Reading a nanobody interface with rubrerythrin

The starting design is a nanobody that lies across the helices of its target, a rubrerythrin diiron-binding domain-containing protein from Eubacteriales.

Target sequence: MDNKKGLVITNRDRVLRAWQNSTELVRDYQAYAHEIDDKELASLFAQYAEDEAFHASKLLELLL

Starting binder: QLQLVESGGGLVQAGGSMRLSCAASGTLIILYMGWHRQAPGKQRELVAKIVGGSITYDDSVKGRFTISRDNTKNTVYLQMNSLKVEDTAVYYCAAIAAIGDLEEYWGQGTQVTVSS

A model of the two together, with the target as the first chain:
Amino acid sequence: MDNKKGLVITNRDRVLRAWQNSTELVRDYQAYAHEIDDKELASLFAQYAEDEAFHASKLLELLL
Amino acid sequence: QLQLVESGGGLVQAGGSMRLSCAASGTLIILYMGWHRQAPGKQRELVAKIVGGSITYDDSVKGRFTISRDNTKNTVYLQMNSLKVEDTAVYYCAAIAAIGDLEEYWGQGTQVTVSS
């Protein structure tokens, strides 16, 4: 185990990073769903935004 | 960016029921929504929350209150049954949005008064 300060990545750090990345995807997918005029593709991103929001919410539960 | 507006509060007789609503305005996706309450002279306390598909209730309201969420309206509800005088408080809605921080957004509160 590395004892040097600032070099340890904790499980909370992994969850926090995953959560931040997941929230970014939620925002991107939601924006794509509203911007794209291809209805089938826009619907896919709307669905993906909902799925990713669920992932983000589960990760948030672990951070609280 | 995110505004929460509570409604549905008022005066109700003990044993009665009341439904609170909290509507979130704006375009942000909400990851956490919950209800808190603050009685006069007391600290604000959690009543119920939804996060990650999980629902948590304070023991004092379990079995009497039900939290639910309508994702299509970005709205959370608190159904309060078998109300007691001890439930008298200002009820606040709280939320955390999908913006990559843990900041809680709060509404202005709605008064619930339970008379005996």

Numbering is sequential along each chain, not by an antibody scheme. In the binder's CDR1 loop, I29 rests on target V26 and Q30, and L31 among target W19, A53, A56, S57 and L60. CDR2 meets target S57, L60 and E61, while CDR3 reaches W19, T23, V26, R27 and L60. Every structure and binding outcome here is computed, not measured.

What happens with I29S in CDR1?

Prediction: It scores below the start. Serine probably cannot replace isoleucine's nonpolar contact with target V26 and Q30, and the variant has no reliable pose.

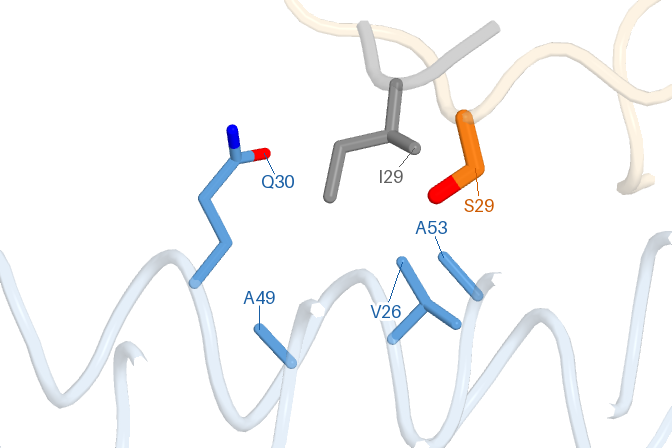
I29S overlaid on the earlier pose, with the old side chain gray, the new orange, and target V26 and Q30 blue. Throughout, dashed lines are the polar contacts of just the one model drawn; only those that persist from model to model count as bonds in the text.

What about L31T, S54F and D101N, one in each loop?

Prediction: Predicted affinity decreases sharply. Threonine may underfill leucine's site between target W19 and L60, and phenylalanine cannot keep serine's hydrogen bond to target E61. No edit can be singled out.

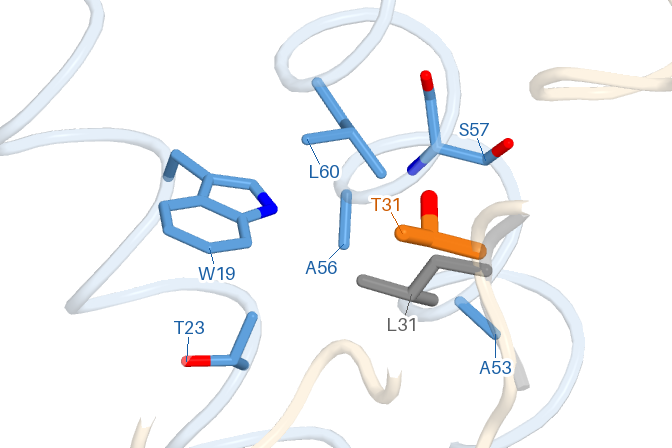
L31T overlaid on the earlier pose, near target W19, A53 and L60.

How do D101R and E104F in CDR3 fare?

Prediction: The pair is computed to be favorable and becomes the running best. Binder position 101 still only grazes target W19, and 104 has no lasting contact, so direct contacts do not explain the gain. Elsewhere, binder G100 gains a backbone hydrogen bond to target Q20, while binder T27 and A98 lose their respective contacts with target Q30 and V26.

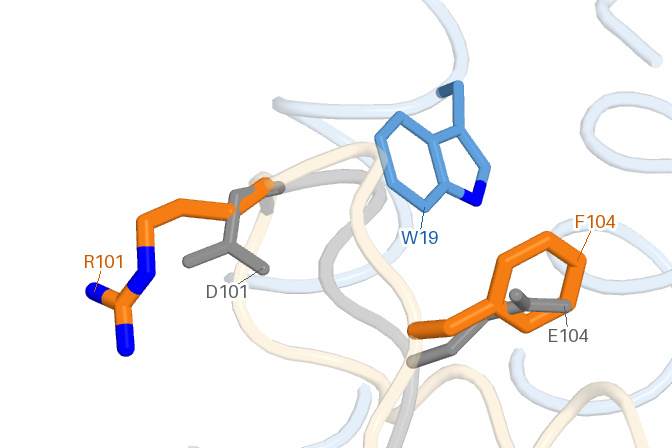
D101R and E104F, with target W19.

With those edits kept, what does G100L do in CDR3?

Prediction: It is predicted to strengthen binding and is carried forward. Glycine's backbone hydrogen bonds to target Q20 and T23 give way to leucine packing against both. The loop may also settle differently: the lost contacts with target Q30 and V26 return and binder L102 reaches target L60, though binder L31 leaves target W19 and binder A98 leaves target T23.

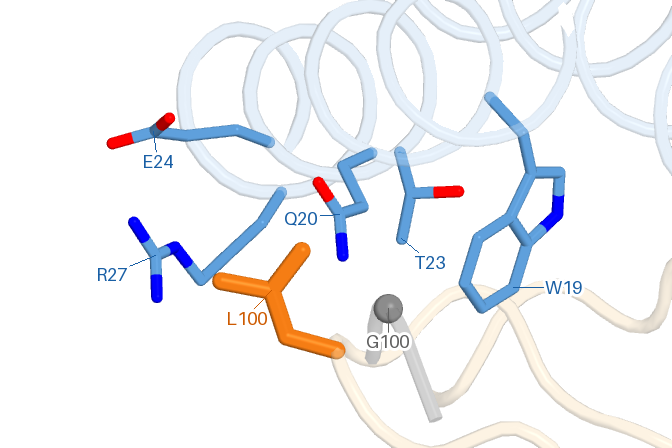
G100L beside target Q20 and T23.

What follows from V51R in CDR2 with L100S?

Prediction: The variant scores far below the running best. Binder V51 lies against target L60, E61 and L64, a largely nonpolar patch that may suit arginine poorly. Serine also removes leucine's bulk beside target Q20 and T23.

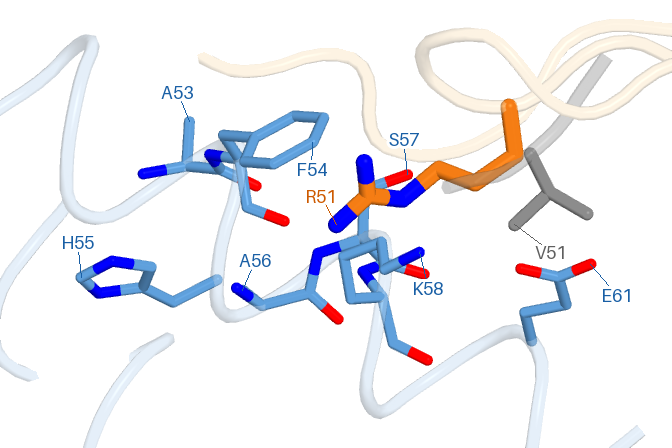
V51R placed on the earlier pose, near target S57, K58 and E61.

How do G52D and S54D in CDR2 combine with R101Q?

Prediction: They are predicted to impair binding greatly. In the running best, binder G52 and S54 hydrogen-bond to target S57 and E61, respectively. The aspartates may repel that glutamate, although no dependable pose confirms this.

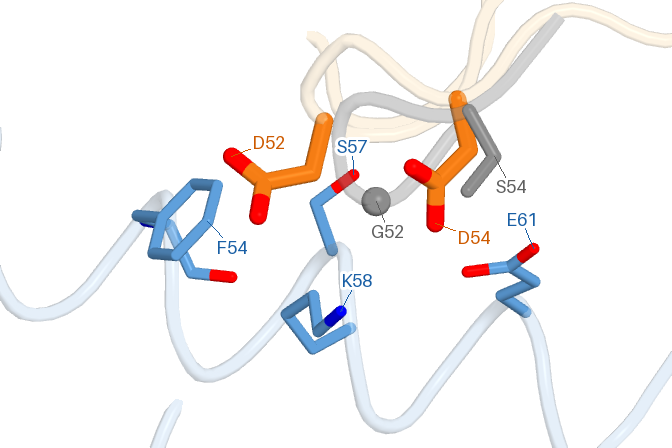
G52D and S54D overlaid on the earlier pose, beside target S57 and E61.

What about the neighboring edits V51L and G52K?

Prediction: Predicted affinity decreases steeply. The backbone of binder G52 is close enough to bond to target S57, so a long lysine may not fit. Leucine could also disturb valine's seat on target L60, E61 and L64.

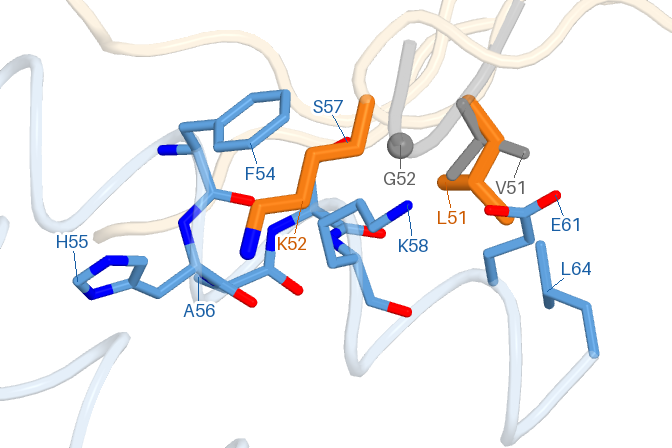
V51L and G52K placed on the earlier pose, near target S57, K58 and E61.

Where do L31N and R101L leave the design?

Prediction: It scores far below the running best. Binder R101 only brushes target W19, whereas binder L31 nestles against target A53, A56, S57 and L60. Polar asparagine on that mostly nonpolar surface is the likelier cause.

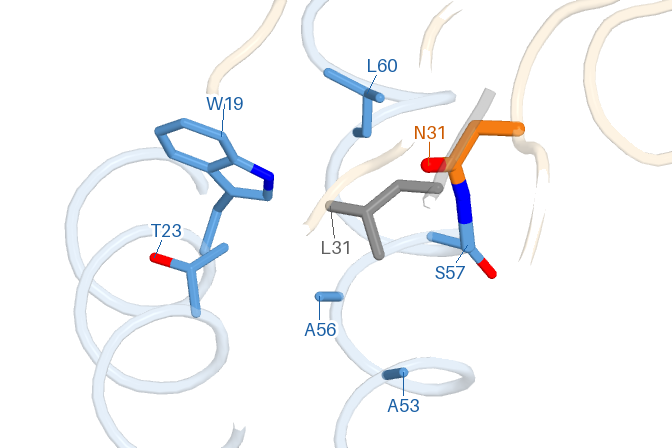
L31N among target W19, A53, A56 and L60.

What happens when G52W accompanies L102V in CDR3?

Prediction: The pair is computed to be strongly unfavorable. Tryptophan may crowd the helix around target S57, while valine may fall short of target W19, L60 and L63, which leucine reaches.

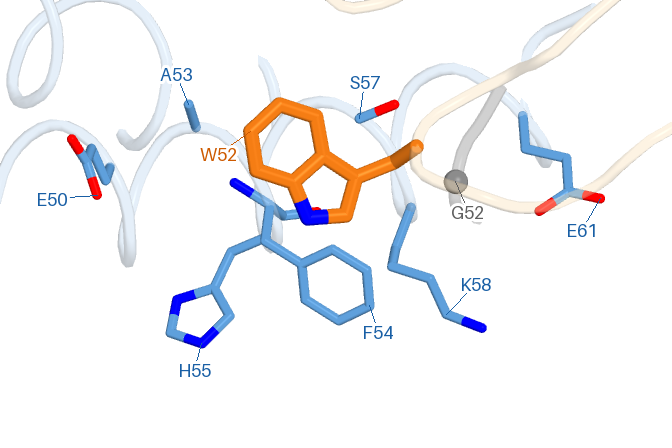
G52W overlaid on the earlier pose, near target F54, S57 and K58.

What does V51Y do alone?

Prediction: It is predicted to weaken binding greatly. Compact valine fits against target L60, E61 and L64, but the tyrosine variant cannot be placed with confidence. There seems to be little room for a ring.

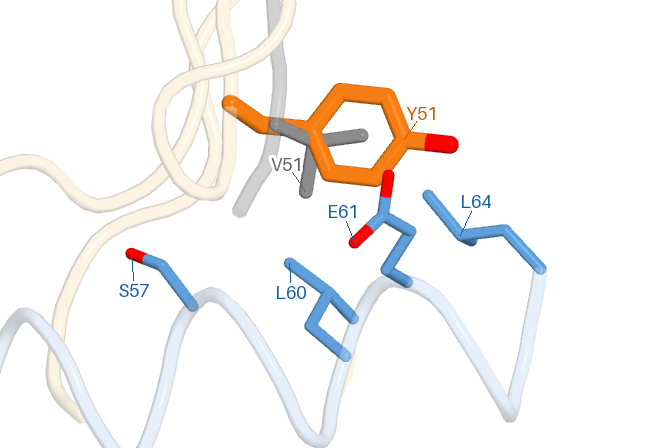
V51Y beside target L60, E61 and L64.

How does I29D fare?

Prediction: Predicted affinity decreases by a wide margin. Like serine, aspartate gives up isoleucine's nonpolar surface against target V26 and Q30. It also brings a charge that is probably costly to bury.

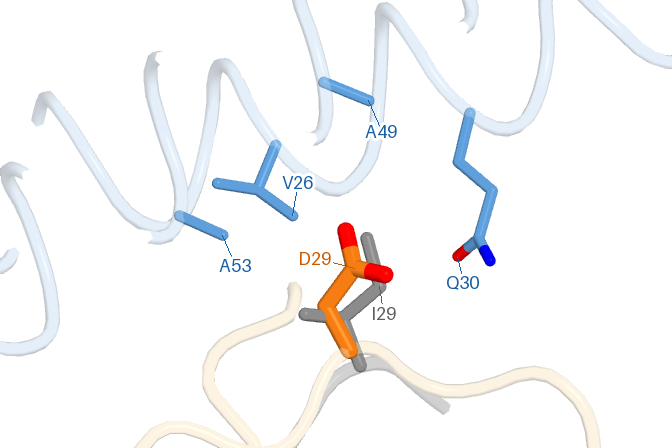
I29D placed on the earlier pose, near target V26 and Q30.

What about T27S in CDR1 with I99Y and L102F in CDR3?

Prediction: Together they are computed to be highly unfavorable. Binder T27 bonds to target Q30 through its backbone, which serine could preserve, and binder I99 only skims target W19 and T23. Phenylalanine may fit leucine's site by target W19, L60 and L63 poorly, but the effects cannot be separated.

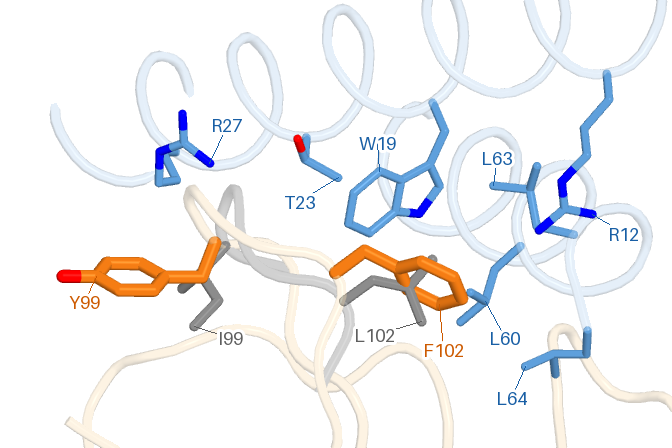
L102F and I99Y, with target W19, T23, L60 and L63.

What comes of V51H, G52L and L102H?

Prediction: They are predicted to impair binding severely. Polar histidines replace two aliphatic side chains that share target L60, and leucine adds bulk near target S57. Any of these could unsettle the interface.

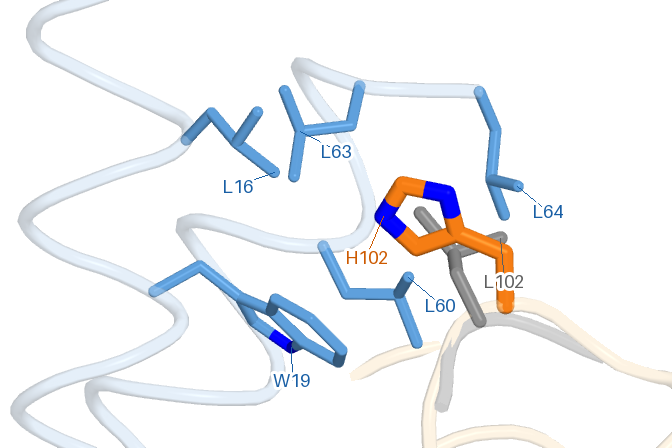
L102H overlaid on the earlier pose, near target W19, L60 and L63.

How does a variant with S54R, I99T and F104Y compare?

Prediction: It scores far below the running best. Arginine might seem a natural partner for target E61, to which binder S54 hydrogen-bonds, yet no trustworthy pose emerges. Binder I99 and F104 have little or no target contact, and the cause remains unclear.

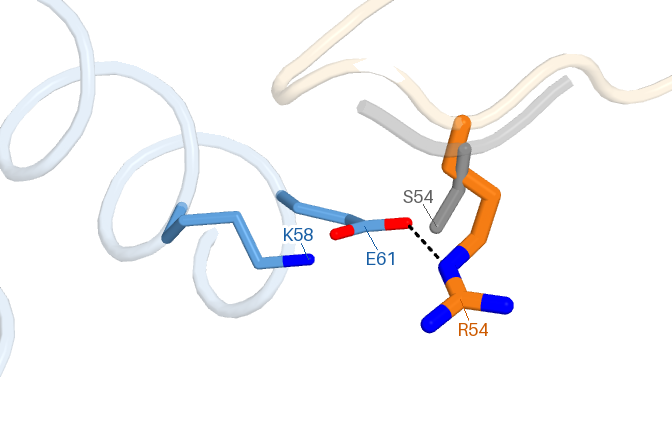
S54R beside target K58 and E61.

What do V51K and G52H do together?

Prediction: The pair is predicted to weaken binding sharply. Lysine puts a charge where valine covers target L60 and L64, and histidine may be too large for glycine's place beside target S57.

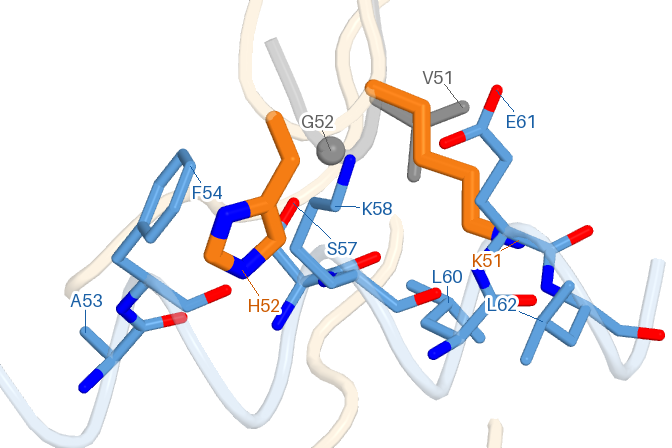
G52H and V51K placed on the earlier pose, near target S57, L60 and E61.

What about G52A with A97W and L100G in CDR3?

Prediction: Predicted affinity increases greatly, making this the running best. Alanine trades glycine's backbone hydrogen bond to target S57 for packing against target F54, S57 and K58, suggesting room for a methyl group. Binder position 97 has no steady contact before or after, and the restored G100 exchanges leucine's packing for a backbone hydrogen bond to target T23.

Nearby, binder I29 gains target A53, binder L31 regains target W19 while losing its packing on S57, and binder V51 shifts from target L60 to S57. Binder S54 loses its bond to target E61. Alanine offers the most visible explanation, but no variant isolates it.

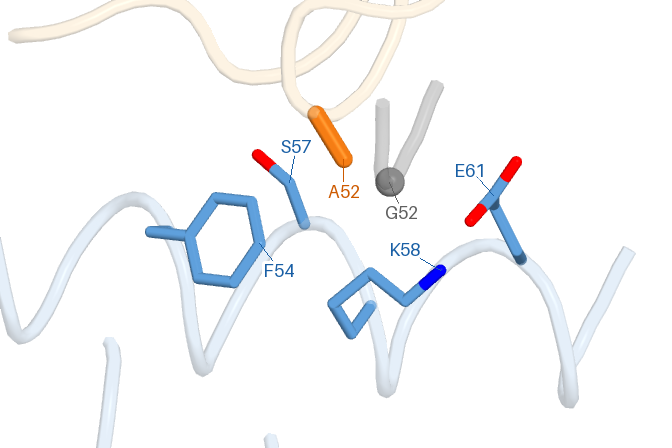
G52A beside target F54, S57 and K58.

That variant is the best overall. It carries G52A, A97W, D101R and E104F, scores far above the start, and has a confidently predicted interface.

Final binder: QLQLVESGGGLVQAGGSMRLSCAASGTLIILYMGWHRQAPGKQRELVAKIVAGSITYDDSVKGRFTISRDNTKNTVYLQMNSLKVEDTAVYYCAAIWAIGRLEFYWGQGTQVTVSS

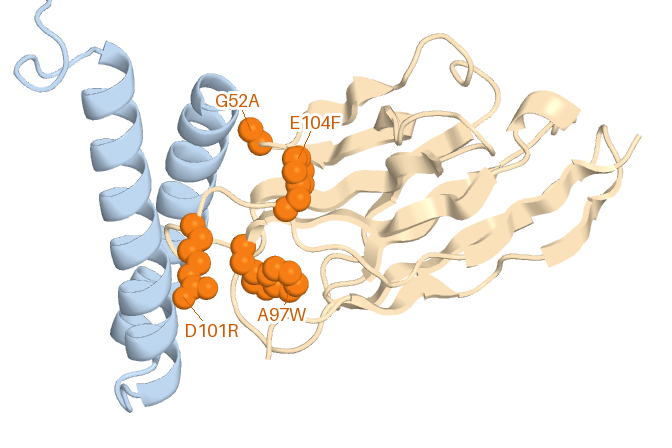
The final complex, with the target pale blue, the binder pale orange, and side chains that differ from the start as orange spheres.

Against this target, the predictions favor closely fitted aliphatic side chains: binder I29 on target V26 and Q30, binder L31 between target W19 and L60, binder V51 by target S57 and E61, and binder L102 on target W19 and L63. Binder Y32 and I96 cover target L64 and L60, while the backbones of binder T27, A98 and G100 hydrogen-bond to target Q30, R27 and T23.

In the binder, position 52 appears to need a small residue, with alanine in the best design, and position 100 accommodates glycine or leucine. W97, R101 and F104 accompany predicted gains without a clear contact role. The predictions argue against polar or charged residues at binder position 29 and a bulky ring at 51. Less directly, because the edits come in combinations, they disfavor polar residues at 31, positive charge at 51, side chains larger than alanine at 52, and replacing S54 or L102.